The target is a nuclear transport factor 2 family protein from Sphingomonadales.

Target sequence: MEKAAAETLFRAALEALKRGDTRPWVEMFADDGVMEFPFGLPGYPPAVEGKARIADYLDDYPDNLAISKIRELVFHHAGDTMIVEFSIEGTAVATGRPYNQAYVSVIYFAGDQIRRYRDYWNPVTAIEALGGVDALVHFGKSGTHGA

Starting minibinder: GAEEAAREVREVAGNPKKAYEVAKKFYDEHGSYASEIGERNFRRAAKLAEKLPANTTNESILSLLLDFIEDVAENQ

Here is the predicted structure of the unmutated complex.
């Protein structure tokens, strides 16, 4: 995928997620694409394999985290790999606590689709916002996730 | 209407429960026009209103309520 097109697509997907629409995010993935969570705690899924399961994983995201601002997008490219540094401001819906998270996303493309997305985030931030270790683990597994 | 509801939400932004109540009145009158995403955003705001302190401006609930009102207006 052309670098500028990949950046535009990622920005649009993130803005849609902020509005509560997960579909543009899911649409970026190949059918056999994978999301990975290297900083996930014990009990958090290490990966979500397949576009259909990624859709299930993300379906509850807007119900748990309400993004108010997207900040500091910085893109790096190395061949078919795109690395995105960004942060968000938001609120955890269940607790009313702030969720101000910094991300590094390492994204491996195959042609015009994401084959692998490594989702790095600060687990301490997530624990504090969601209300504890068990709450974060449940967020990773809640409802239709992983099944 | 939608413009009036949005103005009222902003006027009471320092009280999330009051901001929610303004939007709930608008929902009761016009909510049938909401898209699925708009409806979901209103419900997320309702949940936040239960958790947020009464004397704090919270940008997340304001965004949800204003996005909901705008969604309804766009579908009328």

All structures and outcomes here come from a structure prediction model rather than measurement, so real binding may differ.

## Round 1

The binder swaps Y33→F, K51→A and A73→G give a predicted gain over the starting design. Only position 51, on helix 3, meets the target. The lysine there lies against target loop residues A94 and T95, while alanine reaches only T95. A long, charged side chain may be unnecessary beside these small, neutral residues. However, the swaps in helices 2 and 4 could matter through the binder's own fold, so the credit cannot be assigned. All three carry forward as the current lead.

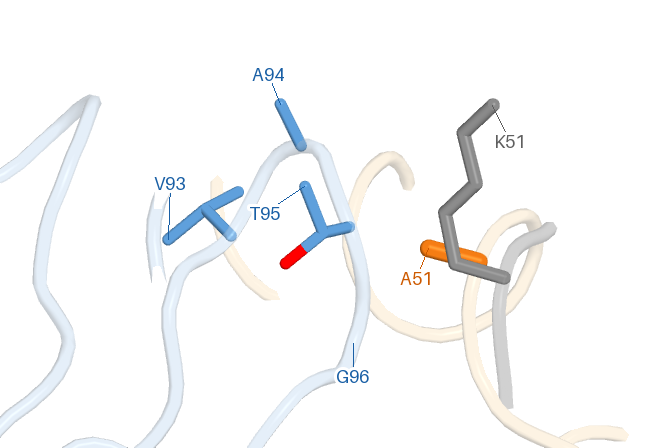
K51→A beside target A94 and T95, with the old side chain in gray, the new one in orange and target residues in blue. The close-ups each come from a single predicted structure, whose polar contacts are dashed; some don't hold up in repeat predictions, and the text doesn't count them.

## Round 2

With S60→D and I69→A, both in binder helix 4, the result is a large predicted loss. The model can no longer place the binder with confidence. In the current lead, S60 hydrogen-bonds to the backbone of target A66 and T91, and also to the T91 side chain. Aspartate is bigger, charged and unable to donate a hydrogen bond, so it probably fits this pocket poorly. I69 lies off the interface, though shrinking it could loosen the fold.

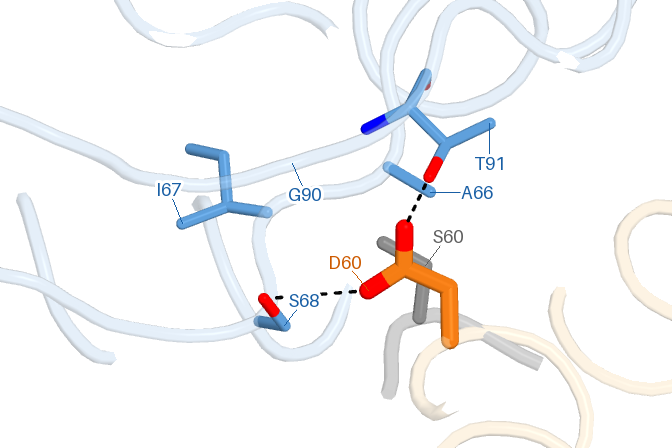
S60→D among target A66, S68 and T91.

## Round 3

R40→Y, L48→K and E59→L bring a large predicted loss, leaving the binding pose uncertain. In the current lead, R40 on helix 3 forms a salt bridge with target D63, hydrogen-bonds to the target D59 backbone and rests against target P62. Tyrosine has no positive charge to offer this acidic patch. Lysine at 48 puts a charge where leucine covers target T91 and V93. Either could be costly, whereas binder E59 only grazes target S68.

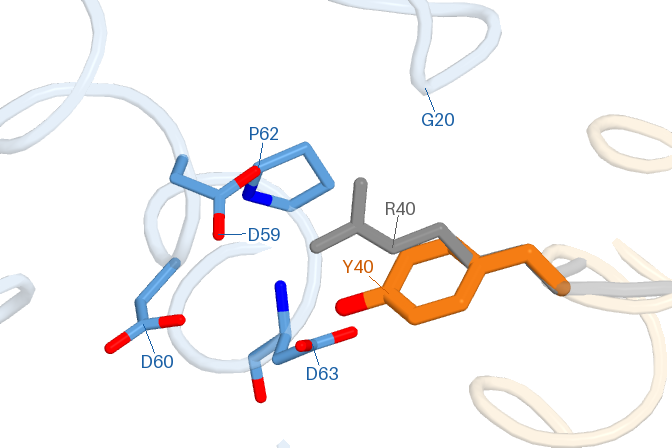
R40→Y near target D59, P62 and D63, with the variant laid onto the earlier pose.

## Round 4

Swapping N15→Q, I37→V and K47→I produces a large predicted loss. On helix 3, V37 touches target G20 as well as D21, and I47 settles against target V93, which the lysine only brushes. Binder R40 adds a salt bridge to target D59 but leaves P62, and position 15 stays off the interface. These contacts do not explain the loss. One possibility is that side chains branched close to the backbone suit this helix poorly, particularly at 47.

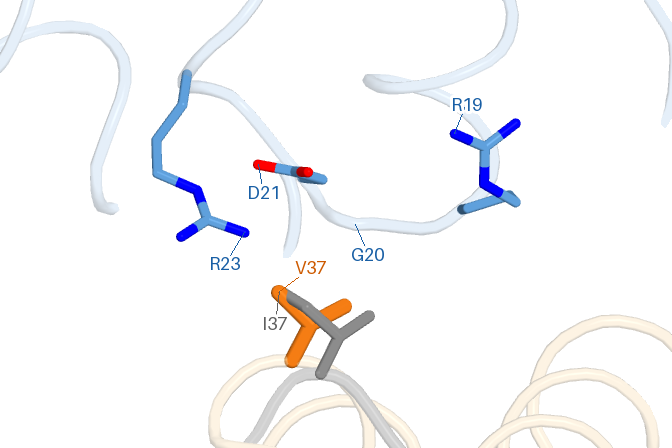
I37→V next to target G20 and D21.

## Round 5

I61→L and L65→I, both in binder helix 4, yield a predicted gain. Neither position holds a lasting contact with the target before or after, and the one addition at the interface is binder K47 reaching target A94. Leucine and isoleucine are equal in size but branch differently, so the pair may adjust the binder's internal packing and how it presents its helices. Both swaps join the current lead.

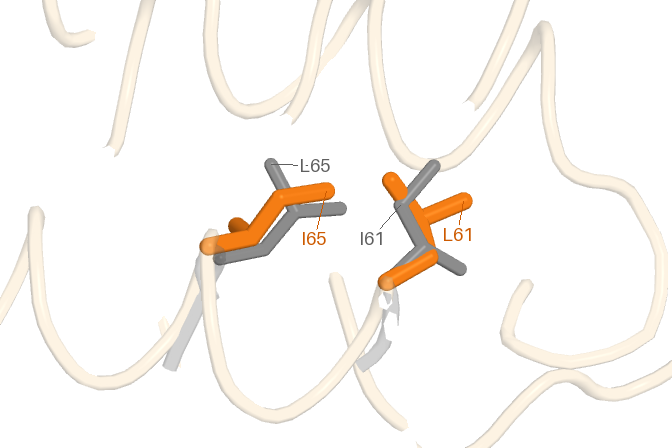
I61→L and L65→I, with no target residue close enough to be drawn.

## Round 6

A large predicted loss follows K47→R and A51→K. Arginine at 47 forms a salt bridge with target D63 but abandons target V93 and A94, where the lysine lies. Lysine at 51 regains its original contact with A94 while still touching T95. The new salt bridge may be a poor trade, since binder R40 already pairs with D63, but the return of lysine at 51 could also be responsible.

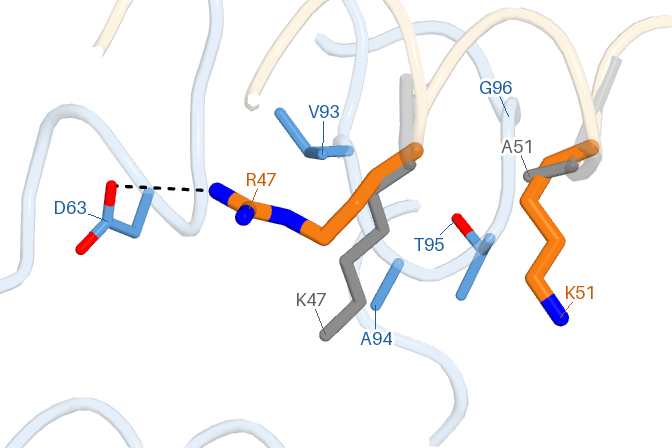
A51→K and K47→R with target D63 and the V93 to G96 loop.

## Round 7

Combining I37→W, A51→I and S63→N leads to a large predicted loss. Tryptophan extends the contact at 37 from target G20 and D21 to R23, I51 still touches target T95, and N63 on helix 4 hydrogen-bonds to the target S68 backbone.

Meanwhile, binder R44 gives up its hydrogen bonds to the backbone of target P62 and L65, turning to the G20 backbone and D63 instead, and binder R40 slips off P62. The added bulk may disturb the arginines at a cost the new contacts cannot repay.

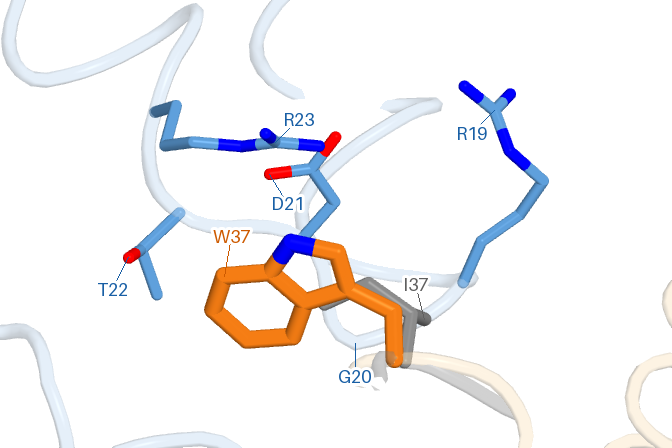
I37→W against target G20, D21 and R23.

## Round 8

R40→N, R44→Y and N58→H come out as a large predicted loss, and the binder shifts on the target. N40 hydrogen-bonds to the target R19 backbone in place of the arginine's salt bridges to D59 and D63. Y44 lies across target R19, G20 and P62, keeping a hydrogen bond to the P62 backbone but none to L65. In the loop before helix 4, H58 loses the asparagine's hydrogen bond to target T91.

Binder I37 and N41 also lose their hold, while L48, L52 and T56 find new contacts. Removing both arginines plausibly frees the binder to slide.

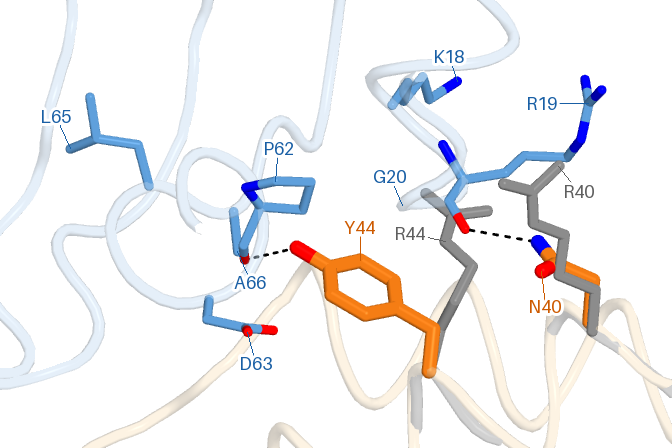
R44→Y and R40→N near target R19, G20, P62 and D63, with the old binder laid onto the new pose.

## Round 9

For R44→A and K47→G, the outcome is a large predicted loss. No dependable pose emerges. Arginine's tip can donate hydrogen bonds to several backbone carbonyls at once, which suits target P62 and L65, and alanine has neither the reach nor the donors. Glycine at 47 removes the side chain lying along target V93 and A94 and may also weaken helix 3.

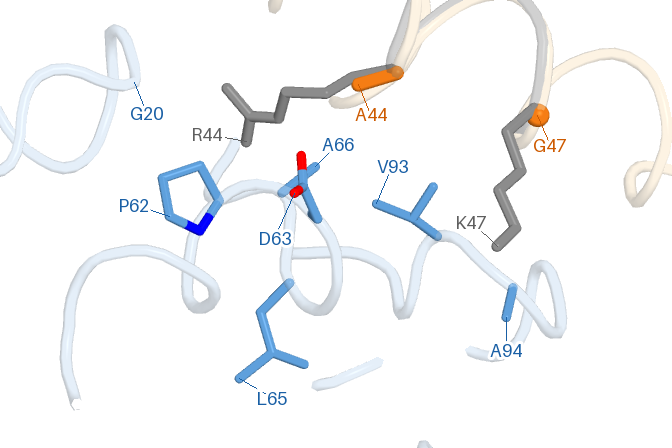
R44→A and K47→G near target P62, L65, V93 and A94, with the variant laid onto the earlier pose.

## Round 10

Pairing R40→N with L48→G results in a large predicted loss, and the binder's placement becomes unreliable. Asparagine is short and neutral, so it cannot reproduce the salt bridges to target D59 and D63. Glycine strips away the nonpolar cover over target T91 and V93. The swaps remove different kinds of contact, and their effects cannot be separated.

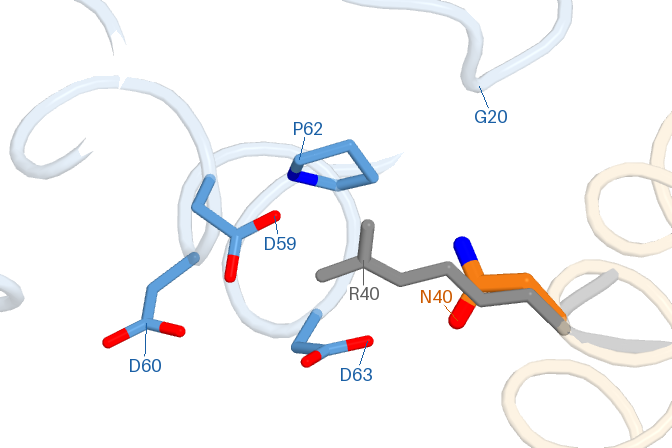
R40→N facing target D59 and D63, with the variant laid onto the earlier pose.

## Round 11

The swaps F33→E, A51→K and S63→D amount to a predicted loss. The binder's new D63 forms a salt bridge with target K18, which serine only skims, and K51 again adds target A94 to its T95 contact. Against that, binder R40 leaves target P62 and binder R44 loses its hydrogen bond to the target L65 backbone. Position 33 remains off the interface, but replacing an aromatic ring with a charge could unsettle the fold.

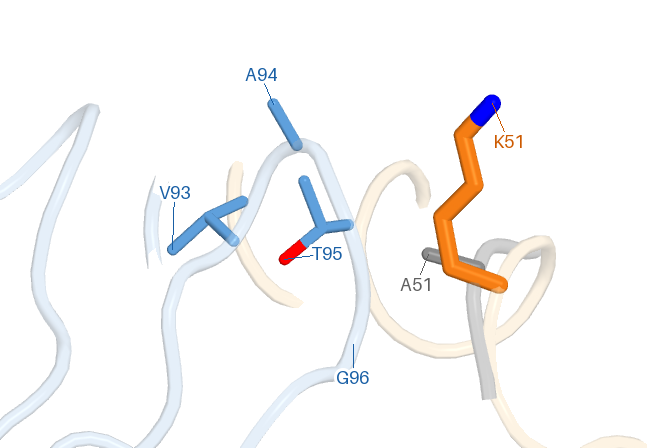
A51→K alongside target A94 and T95.

## Round 12

I37→M and L48→I register a large predicted loss. Although both swaps stay hydrophobic, the model is unsure where the binder sits. Methionine is longer and more flexible than the isoleucine resting on target G20 and D21, and isoleucine branches closer to the backbone than the leucine covering target T91 and V93. Shape therefore seems to matter at one or both sites.

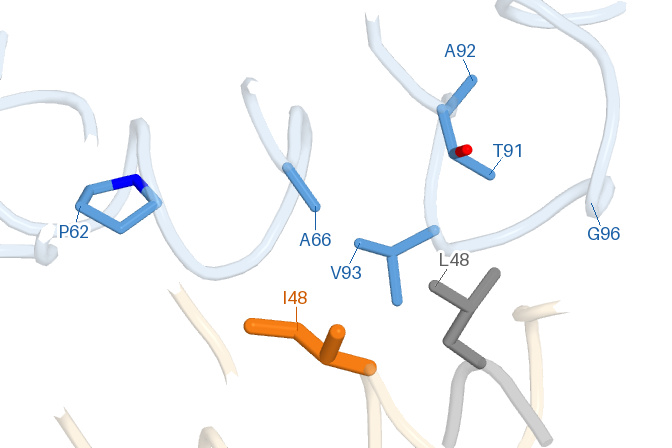
L48→I near target T91 and V93.

## Round 13

R40→Q together with N41→S gives a predicted loss. Glutamine only brushes target D63, without arginine's salt bridges or its hydrogen bond to the target D59 backbone. Serine, shorter than asparagine, no longer hydrogen-bonds to the target R19 backbone. Binder R44 takes up a salt bridge with D63 and lets go of target L65. That may partly compensate for the missing charge, though not enough to match the current lead.

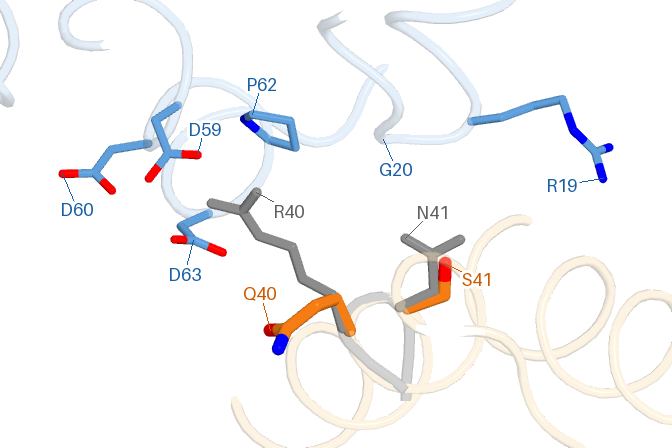
R40→Q and N41→S near target R19, D59 and D63.

## Round 14

Making I37→K, A51→R and S60→D causes a large predicted loss, with the pose left in doubt. Lysine at 37 might in principle pair with target D21, but no such contact can be established, and arginine brings a long, charged side chain to the spot beside target T95. As in round 2, aspartate replaces the serine that bonds to target A66 and T91. That makes S60→D a strong suspect, although it is never tested alone.

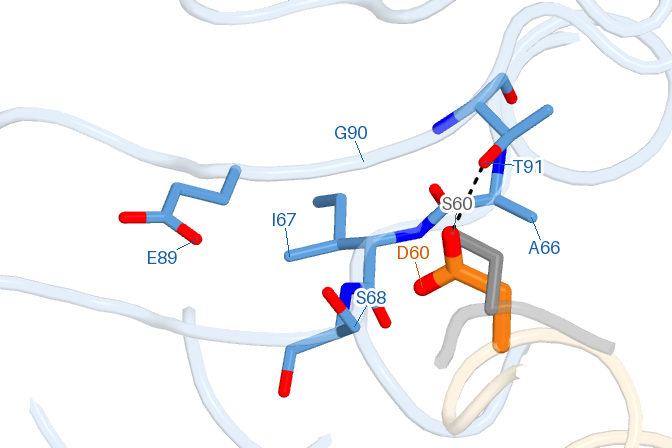
S60→D between target A66, S68 and T91.

## Round 15

From K47→L, L48→M and A51→G comes a large predicted loss. The model finds no convincing placement. These swaps remodel the part of helix 3 that faces target T91 and V93 to T95. Leucine and methionine are chemically reasonable partners for V93, but their shapes differ from those they replace. Glycine removes the methyl group touching T95 and may fray the end of the helix.

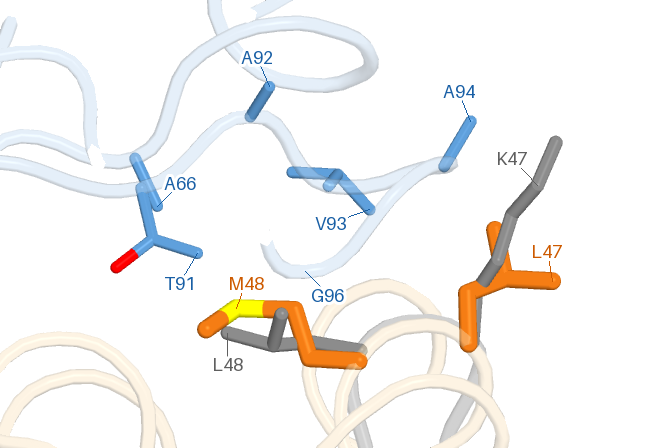
L48→M and K47→L beside target T91, V93 and A94.

## Round 16

R44→H, K47→A and N58→V add up to a large predicted loss, and the docking is again uncertain. Histidine is probably too short to bridge the target P62 and L65 backbone as arginine does. Alanine offers little surface to target V93 and A94, and valine's side chain cannot hydrogen-bond to target T91. Each swap threatens a separate contact, so none can be singled out.

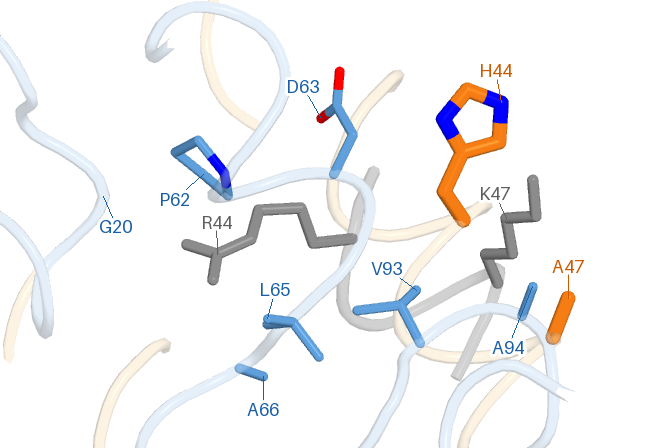
R44→H and K47→A near target P62, L65 and V93, with the variant laid onto the earlier pose.

## Round 17

The result of I37→T and A51→P is a large predicted loss. No trustworthy pose remains. Threonine makes the contact with target G20 and D21 smaller and more polar. Proline lacks the backbone NH that a helix uses for hydrogen bonding, so it may distort the end of helix 3, where binder A51 and L52 meet target T95 and G96.

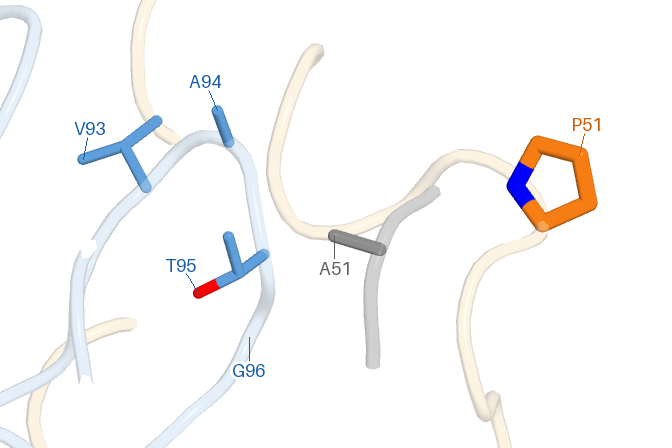
A51→P by target T95 and G96, with the variant laid onto the earlier pose.

## Round 18

R44→F, A51→L and S63→M show a large predicted loss, without a well-defined binding position. Phenylalanine could lie against target P62, but its ring cannot supply arginine's hydrogen bonds to the P62 and L65 backbone. Leucine and methionine add bulk where small binder residues sit near target T95, K18 and S68, which may compound the problem.

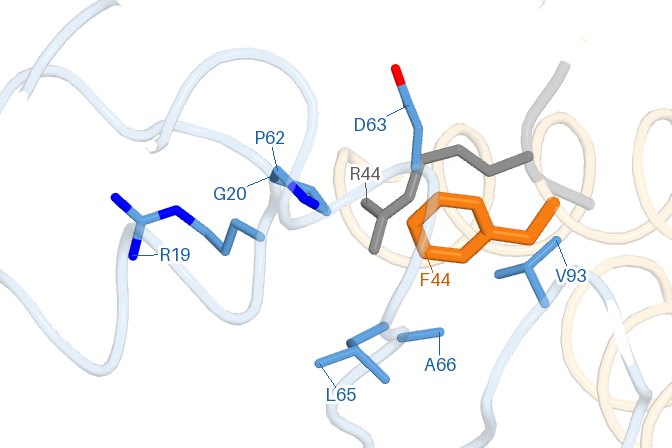
R44→F facing target P62, D63 and L65.

## The resulting design

The best design overall is the one from round 5, carrying Y33→F, K51→A, I61→L, L65→I and A73→G. It represents a large predicted gain over the start, and its interface is modelled with confidence. Of the changed positions, only 51 contacts the target.

Final sequence: GAEEAAREVREVAGNPKKAYEVAKKFYDEHGSFASEIGERNFRRAAKLAEALPANTTNESLLSLILDFIEDVGENQ

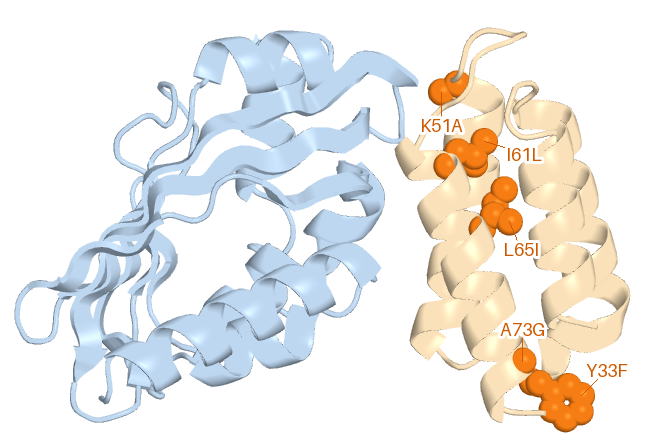
The whole final complex, with the target in pale blue, the binder in pale orange and side chains that differ from the start as orange spheres.

## What the target wants

The predictions favor an interface carried by helix 3, with support from positions 58 and 60. Because swaps always come in groups, the preferences at each position are inferences.

On the polar side, they favor arginine at 40 to pair with target D59 and D63, arginine at 44 to bond to the target P62 and L65 backbone, and asparagine at 41 to reach the target R19 backbone. Asparagine at 58 bonds to target T91, and the small hydroxyl side chain of S60 fits between target A66 and T91.

For close packing, they favor isoleucine at 37 against target G20 and D21, and leucine at 48 over target T91 and V93. Lysine at 47, alanine at 51 and leucine at 52 follow the target loop from V93 to G96.

The predictions argue against replacing either arginine, putting aspartate at 60, placing glycine or proline in helix 3, or adding bulk at 37 and 51. Extra contacts are no sure benefit, especially when the arginines lose their own. The favored route keeps the contact residues largely intact and makes modest changes to the helices that support them.